The target is a STAS domain-containing protein from Thiomicrospira.

Target sequence: MSSQVTLPENLTIHHINDHFAELKQSILSENENLVFDAGQIDSIDTSGLQMLLALVENLKSREVSFNWQNVNSTLKDNALNIGLVSQLQLQ

Starting nanobody, numbered sequentially along the chain: QVQLQESGGGLVQAGDSLRLSCAASGRAILSFDVGWFRQAPGKEREFVAASFLFIDYGDSVKGRFTISRNNAKNTVYLQMNSLKPEDTAVYYCVATDPFGPITETRAEDYDYWGQGTQVTVSS

The two are predicted to dock like this:
């Protein structure tokens, strides 16, 4: 059984603590498969990418598979700029 | 598992600057809550700085110290300006998984500790 996690519009330093708290709960309840929906992402900075990496590393450590849907240029370009495309599995 | 190794400590004069480095191995530190604590002789460990989603500083170092990262080198830095004799301490690089219940400023919240580097500030 898979679950979908919709990422919020603004993954930036000003909003990130609240987003991390909510997203932690969403992914900690998953044991099998998870889909990140990136379609709403309008802005992301280094703190947002750091949060996504922490989420992904948690899933990997628990052997929970995940993939992405609706990846846009905002997410992909910013992940590329700091070298996180492979670690986030955005290829 | 992450291993942390500090460097850059030494003996300096009051008013000088010093930059500490913490090289991490094993896992990418960008996904960890990382920071610095210090311990002066005969005192308890004191929170200096933390960086994960936000950067936070201990009251005694605000405005003088800056934490930063270089993700490509998997390295954390502590820039220490306007050093005072009361900054004399062993400085420890620390890290923990941010998925645990932590408050960032308590030493017991950090799972990984480096060996420490001595900073001595003479008057």
């Amino acid at each position: 059984m898979s679950s979908q996690v919709t990422l919020p519009e603004n993954l930036t330093i000003h909003h990130i603590n609240d987003h991390f708290a909510e997203l932690k709960q969403s992914i900690l309840s998953e044991n099998e498969n998870l889909v990140f929906d990136a379609g709403q992402i309008d802005s992301i900075d280094t703190s947002g990418l750091q949060m996504l990496l922490a989420l992904v590393e948690n899933l990997k450590s628990r052997e929970v598979s995940f993939n992405w849907q609706n990846v846009n240029s905002t997410l992909k370009d910013n992940a590329l700029n700091i070298g996180l495309v492979s670690q986030l599995q955005l290829q | 598992q992450v291993q942390l190794q500090e460097s850059g400590g030494g003996l300096v004069q009051a008013g000088d600057s010093l930059r500490l480095s913490c090289a991490a191995s094993g896992r990418a530190i960008l996904s960890f809550d990382v920071g610095w604590f210090r311990q002066a002789p005969g005192k308890e460990r004191e929170f200096v700085a933390a960086s994960f989603l936000f950067i936070d500083y201990g009251d005694s170092v605000k405005g003088r110290f800056t934490i930063s990262r270089n993700n490509a080198k998997n390295t954390v830095y502590l820039q220490m300006n306007s050093l005072k004799p009361e900054d004399t301490a062993v400085y420890y690089c620390v890290a923990t998984d941010p998925f645990g219940p932590i408050t960032e400023t308590r030493a017991e919240d950090y799972d990984y500790w480096g060996q420490g580097t001595q900073v001595t500030v003479s008057s």

All structures and binding effects described here are model predictions, not experimental findings.

In the first trial, it seems from the prediction that the Phe54Ser variant binds the target more strongly than the starting design. In CDR2, Phe54 rests against the target's Asn17, whereas serine hydrogen-bonds to it, so a small polar group may suit this amide better than a ring. A backbone hydrogen bond to the target's Gln50 also shifts from the binder's Phe52 to its Leu53. This variant becomes the incumbent, the best design so far.

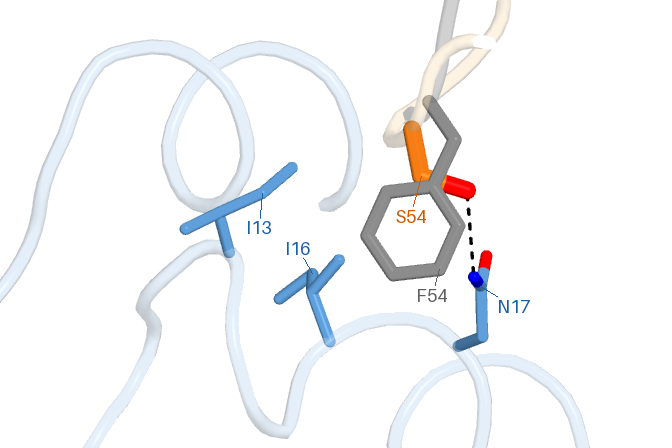
Phe54Ser beside the target's Ile13, Ile16 and Asn17, with the old side chain gray, the new one orange and target residues blue. Throughout, dashed lines are the polar contacts of just the one model drawn; only those that persist from model to model count as bonds in the text.

Consider Leu53Phe, also in CDR2. Relative to the incumbent, predicted affinity is essentially neither raised nor lowered. Like leucine, phenylalanine lies against the target's Ile16, Phe20, Gln50 and Met51, and it also reaches Ser47. The binder's Arg27 gains a salt bridge to the target's Glu57, but Ser54 loses its hydrogen bond and Phe52 leaves the target's Ala54. These changes may cancel, and leucine stays.

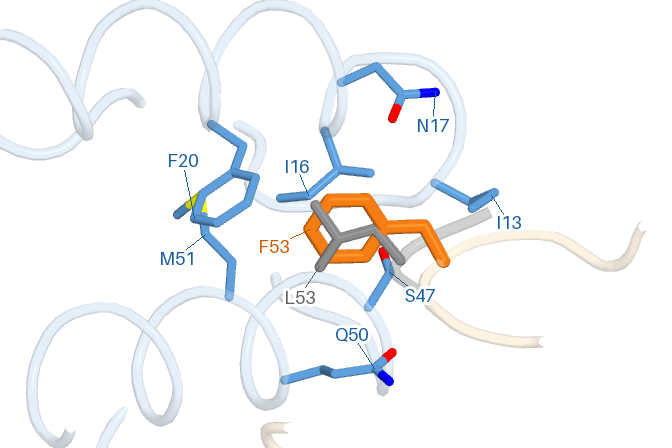
Leu53Phe among the target's Ile16, Phe20, Ser47, Gln50 and Met51.

Together, Ser31Asn in CDR1 and Phe99Tyr in CDR3 severely compromise predicted affinity. Ser31 touches the target's Leu53 and Ala54, while Phe99 sits among its Phe20, Lys24, Ile27, Leu28, Ala54, Leu55 and Asn58. The variant has no reliable pose. A hydroxyl could be unwelcome in that largely nonpolar pocket, or asparagine could crowd its neighbors, but the trial cannot separate these effects. Both substitutions are dropped.

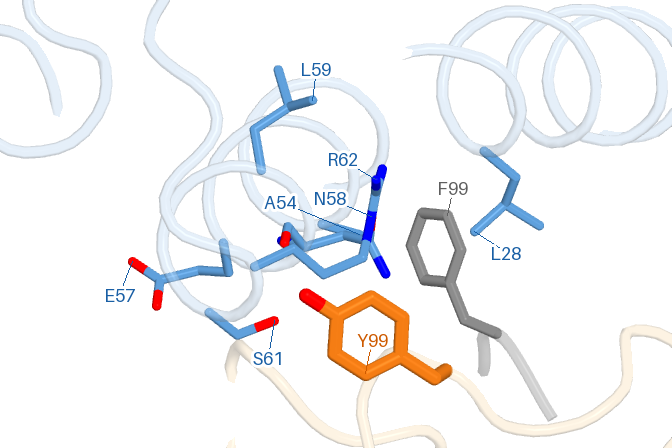
Phe99Tyr, laid onto the incumbent's pose, near the target's Leu28, Ala54 and Asn58.

It is Phe52Ile that is evaluated next, and the result is predicted to be a far looser binder than the incumbent. The CDR2 ring lies against the target's Phe20, Gln50 and Ala54; with isoleucine, the complex cannot be modelled with confidence. A shorter, branched side chain probably cannot replace that flat surface, so Phe52 remains.

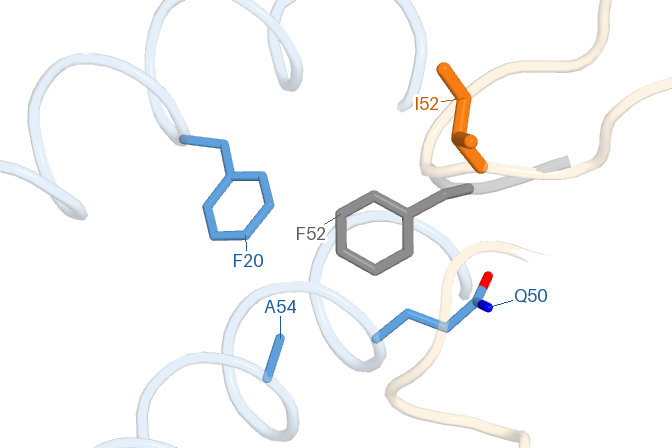
Phe52Ile with the target's Phe20, Gln50 and Ala54.

Once Phe99Trp is introduced, the nanobody becomes a weaker binder in the prediction. Tryptophan touches the same target residues as phenylalanine. Elsewhere, the binder's Ser54 picks up the target's Ile13, while its Leu53 loses the backbone bond to Gln50. The extra bulk may nudge the binder out of position, and it is not kept.

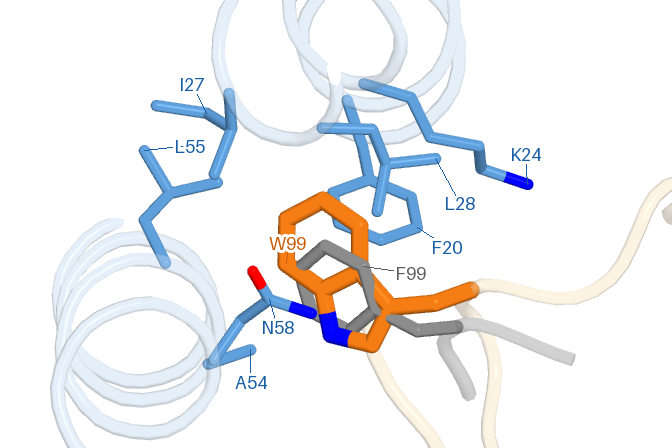
Phe99Trp among the target's Phe20, Lys24, Ile27, Leu28 and Leu55.

Predicted binding after Leu53Glu is far worse than that of the incumbent. Leucine's contacts with the target's Ile16, Phe20 and Met51 are hydrophobic, and the glutamate variant finds no dependable placement. Burying a charge there would cost it its surrounding water, a likely reason for the loss. Leucine is retained.

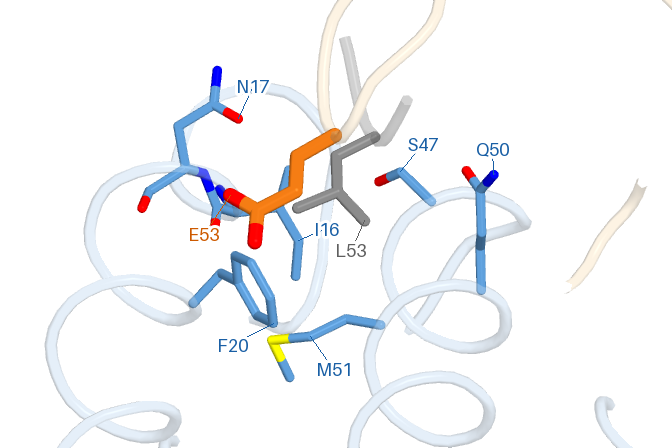
Leu53Glu, laid onto the incumbent's pose, near the target's Ile16, Phe20 and Met51.

The Ala28Asn variant seems, by prediction, to bind more strongly than the incumbent. Ala28 in CDR1 has no lasting contact with the target, whereas the longer, polar asparagine hydrogen-bonds to the target's Gln87. Amides can both donate and accept such bonds, and this pairing plausibly explains the gain. Asn28 joins Ser54 in the new incumbent.

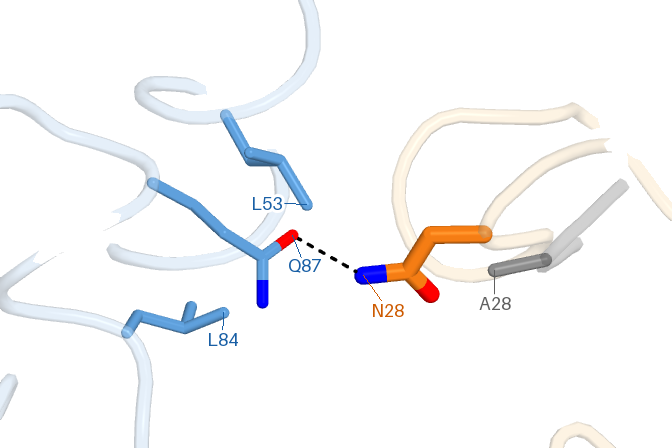
Ala28Asn with the target's Leu53, Leu84 and Gln87.

Consider Leu53Trp. Relative to the incumbent, computed affinity is greatly lowered. Tryptophan keeps the target's Ile16, Phe20 and Met51, adds Ser47 and hydrogen-bonds to Asn17, but gives up Gln50. The binder's Phe52 loses the target's Phe20 and Ala54, and Ser54 loses its own bond to Asn17. The large ring appears to displace its neighbors, and the substitution is discarded.

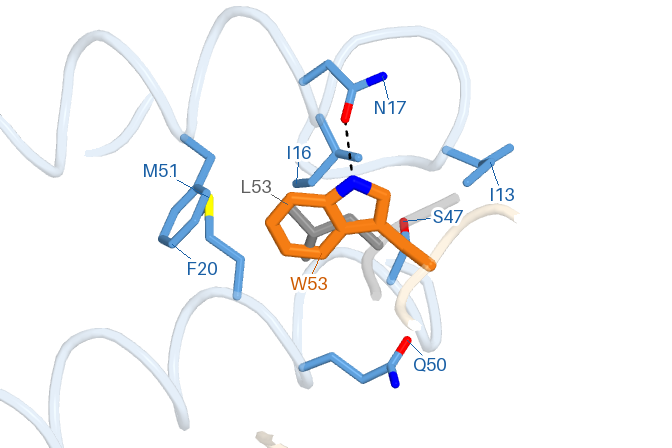
Leu53Trp among the target's Ile16, Asn17, Phe20, Ser47 and Met51.

The Phe99His substitution sharply compromises predicted affinity. Phenylalanine occupies the pocket lined by the target's Phe20, Ile27, Leu28 and Leu55, but histidine yields no trustworthy complex. Although aromatic, histidine is much more polar, which suggests that the pocket needs hydrophobicity more than a ring. The incumbent stands.

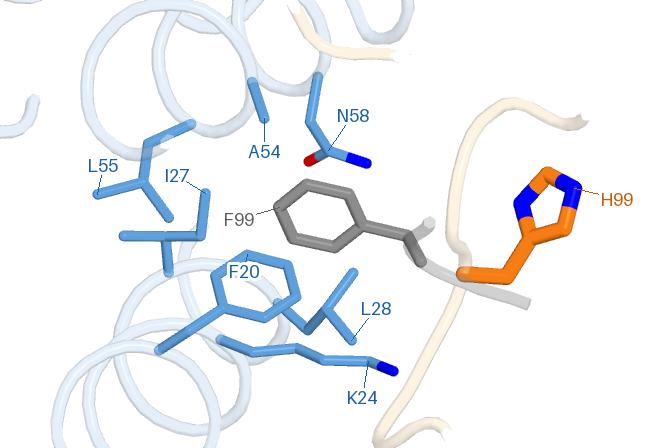
Phe99His, laid onto the incumbent's pose, among the target's Phe20, Ile27, Leu28 and Leu55.

It is Ser51Pro that is tested next, giving a far looser predicted binder than the incumbent. Ser51 only grazes the target's Gln50, and proline makes no stable contact. The binder's Phe32 and Arg69 gain hydrogen bonds to Gln50, and Arg69 also to Ser47, but its Leu30 and Ser31 both lose the target's Leu53. Proline may distort the CDR2 backbone and shift the binder. Serine stays.

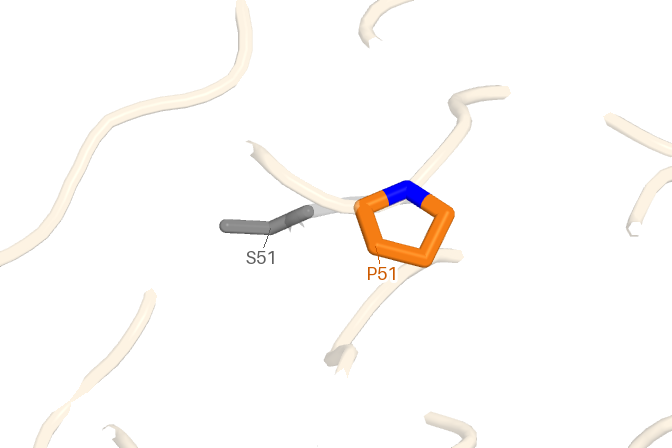
Ser51Pro, with no target residue close enough to be drawn.

Once Leu53Ser is introduced, the nanobody is expected to become a much weaker binder. No convincing pose replaces leucine's fit against the target's Ile16, Phe20, Gln50 and Met51. Serine is probably too small and polar to cover this patch, so leucine again remains.

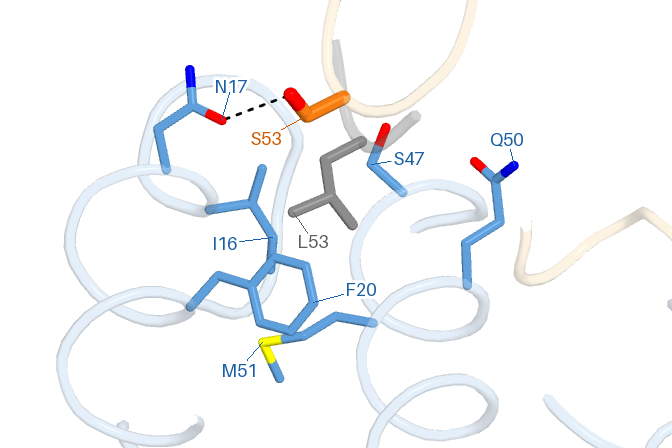
Leu53Ser near the target's Ile16, Phe20, Gln50 and Met51.

Predicted binding after Phe99Leu and Pro101Val, both in CDR3, is better than that of the incumbent. Leucine keeps all of phenylalanine's partners. Pro101 has no persistent contact, whereas valine forms a backbone hydrogen bond to the target's Lys24, and the binder's Asp97 gains a hydrogen bond to Asn58. The binder's Leu53, Ser54 and Pro98 lose their bonds to Gln50, Asn17 and Lys24, respectively. A better pocket fit or a freer loop could be responsible, but neither substitution is tested alone. Both carry forward.

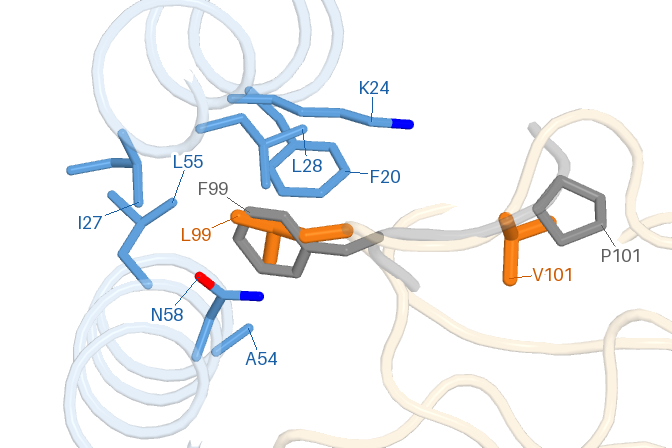
Phe99Leu and Pro101Val with the target's Phe20, Lys24, Ile27, Leu28, Leu55 and Asn58.

It seems that the Ile29Val variant binds less strongly than the incumbent in the model. Neither residue at this CDR1 position holds a contact with the target, so the contacts offer no explanation. Isoleucine, which may support the loop from within, is kept.

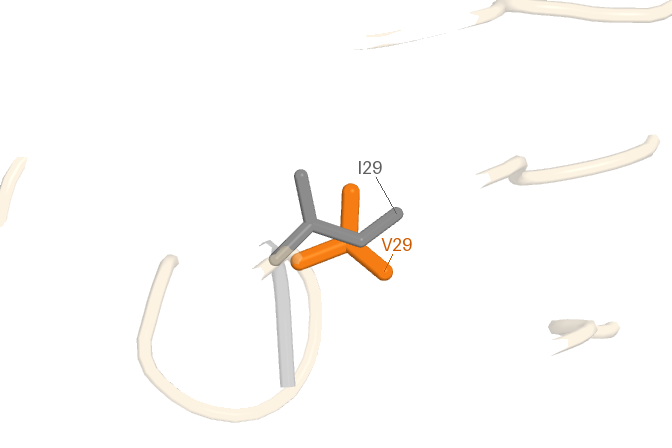
Ile29Val, with no target residue near enough to appear.

Consider Ile55Thr in CDR2. Predicted affinity stays about level with the incumbent's. Neither side chain engages the target steadily, which may be why the added polarity matters little. The incumbent is unchanged.

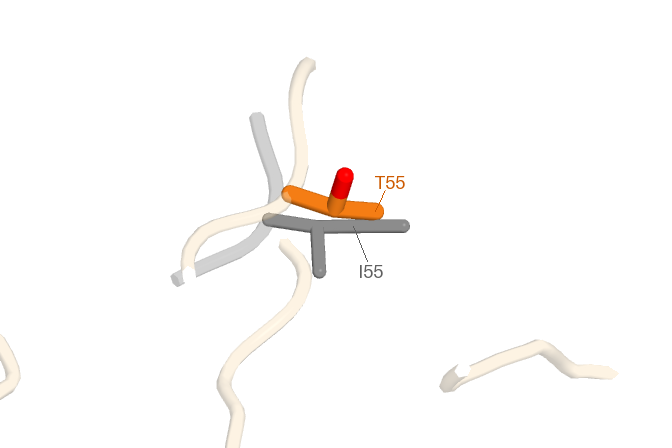
Ile55Thr, with no target residue within drawing range.

The Asp33Leu substitution boosts predicted affinity. Neither aspartate nor leucine at this CDR1 position makes a sustained target contact, so the cause is unclear. Replacing a charge with a nonpolar group might help the loops settle. Leu33 enters the incumbent.

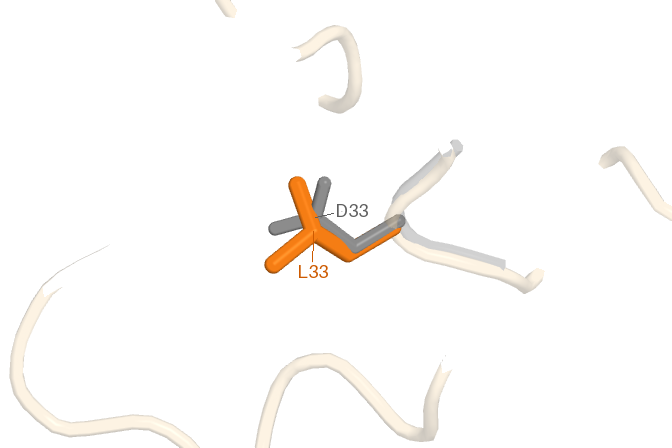
Asp33Leu, with no target residue close enough to be shown.

It is the pair Phe52Trp and Ser54Leu that is evaluated here, and the result is a looser predicted binder than the incumbent. Tryptophan keeps the target's Phe20, Gln50 and Ala54 and adds Met51, but loses Phe52's backbone bond to Gln50. Leu54 leans on the target's Asn17, which Ser54 by now only brushes. Added bulk at either position could be the cause, and neither substitution is kept.

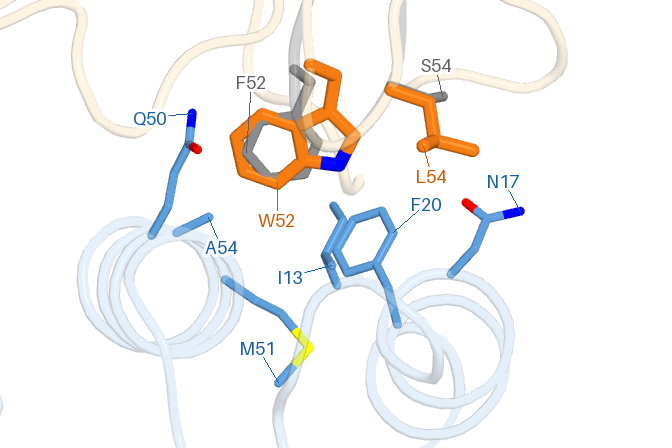
Phe52Trp and Ser54Leu with the target's Asn17, Phe20, Gln50, Met51 and Ala54.

The best design overall carries Ala28Asn, Asp33Leu, Phe54Ser, Phe99Leu and Pro101Val. It has a confidently modelled interface and is predicted to bind far better than the starting nanobody.

Final sequence: QVQLQESGGGLVQAGDSLRLSCAASGRNILSFLVGWFRQAPGKEREFVAASFLSIDYGDSVKGRFTISRNNAKNTVYLQMNSLKPEDTAVYYCVATDPLGVITETRAEDYDYWGQGTQVTVSS

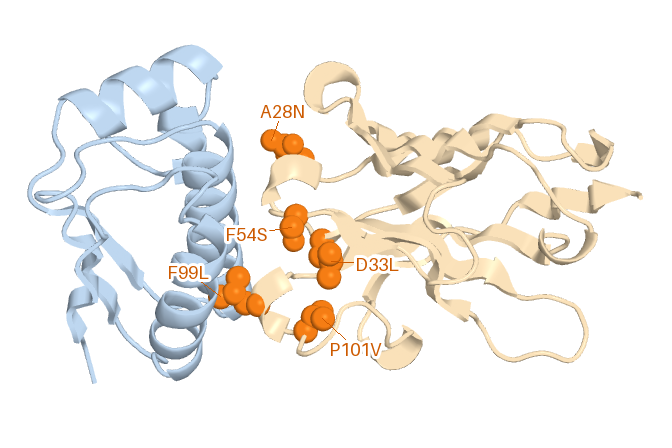
The whole final complex, with the target pale blue, the binder pale orange and the side chains that differ from the start as orange spheres.

Against this target, the predictions favor well-sized hydrophobic side chains on the helical face around its Phe20. Binder position 52 does best with phenylalanine. Position 53 takes leucine or phenylalanine against the target's Ile16, Phe20 and Met51. Position 99 takes phenylalanine, or leucine alongside Val101, in the pocket by the target's Ile27, Leu28 and Leu55. In CDR1, Leu30 and Ser31 cover the target's Leu53.

Polar links surround this core in the final model: the binder's Arg27 pairs with Glu57, Asp97 with Asn58, Leu30 and Phe52 through backbone bonds with Gln50, and Val101 likewise with Lys24. Asn28 and Ser54 are favored too, although their hydrogen bonds do not persist in that model, as are Ile29 and Leu33, which lack steady target contacts. The predictions argue against polar, charged or tryptophan-sized replacements at position 53, histidine or tryptophan at 99, isoleucine at 52 and proline at 51.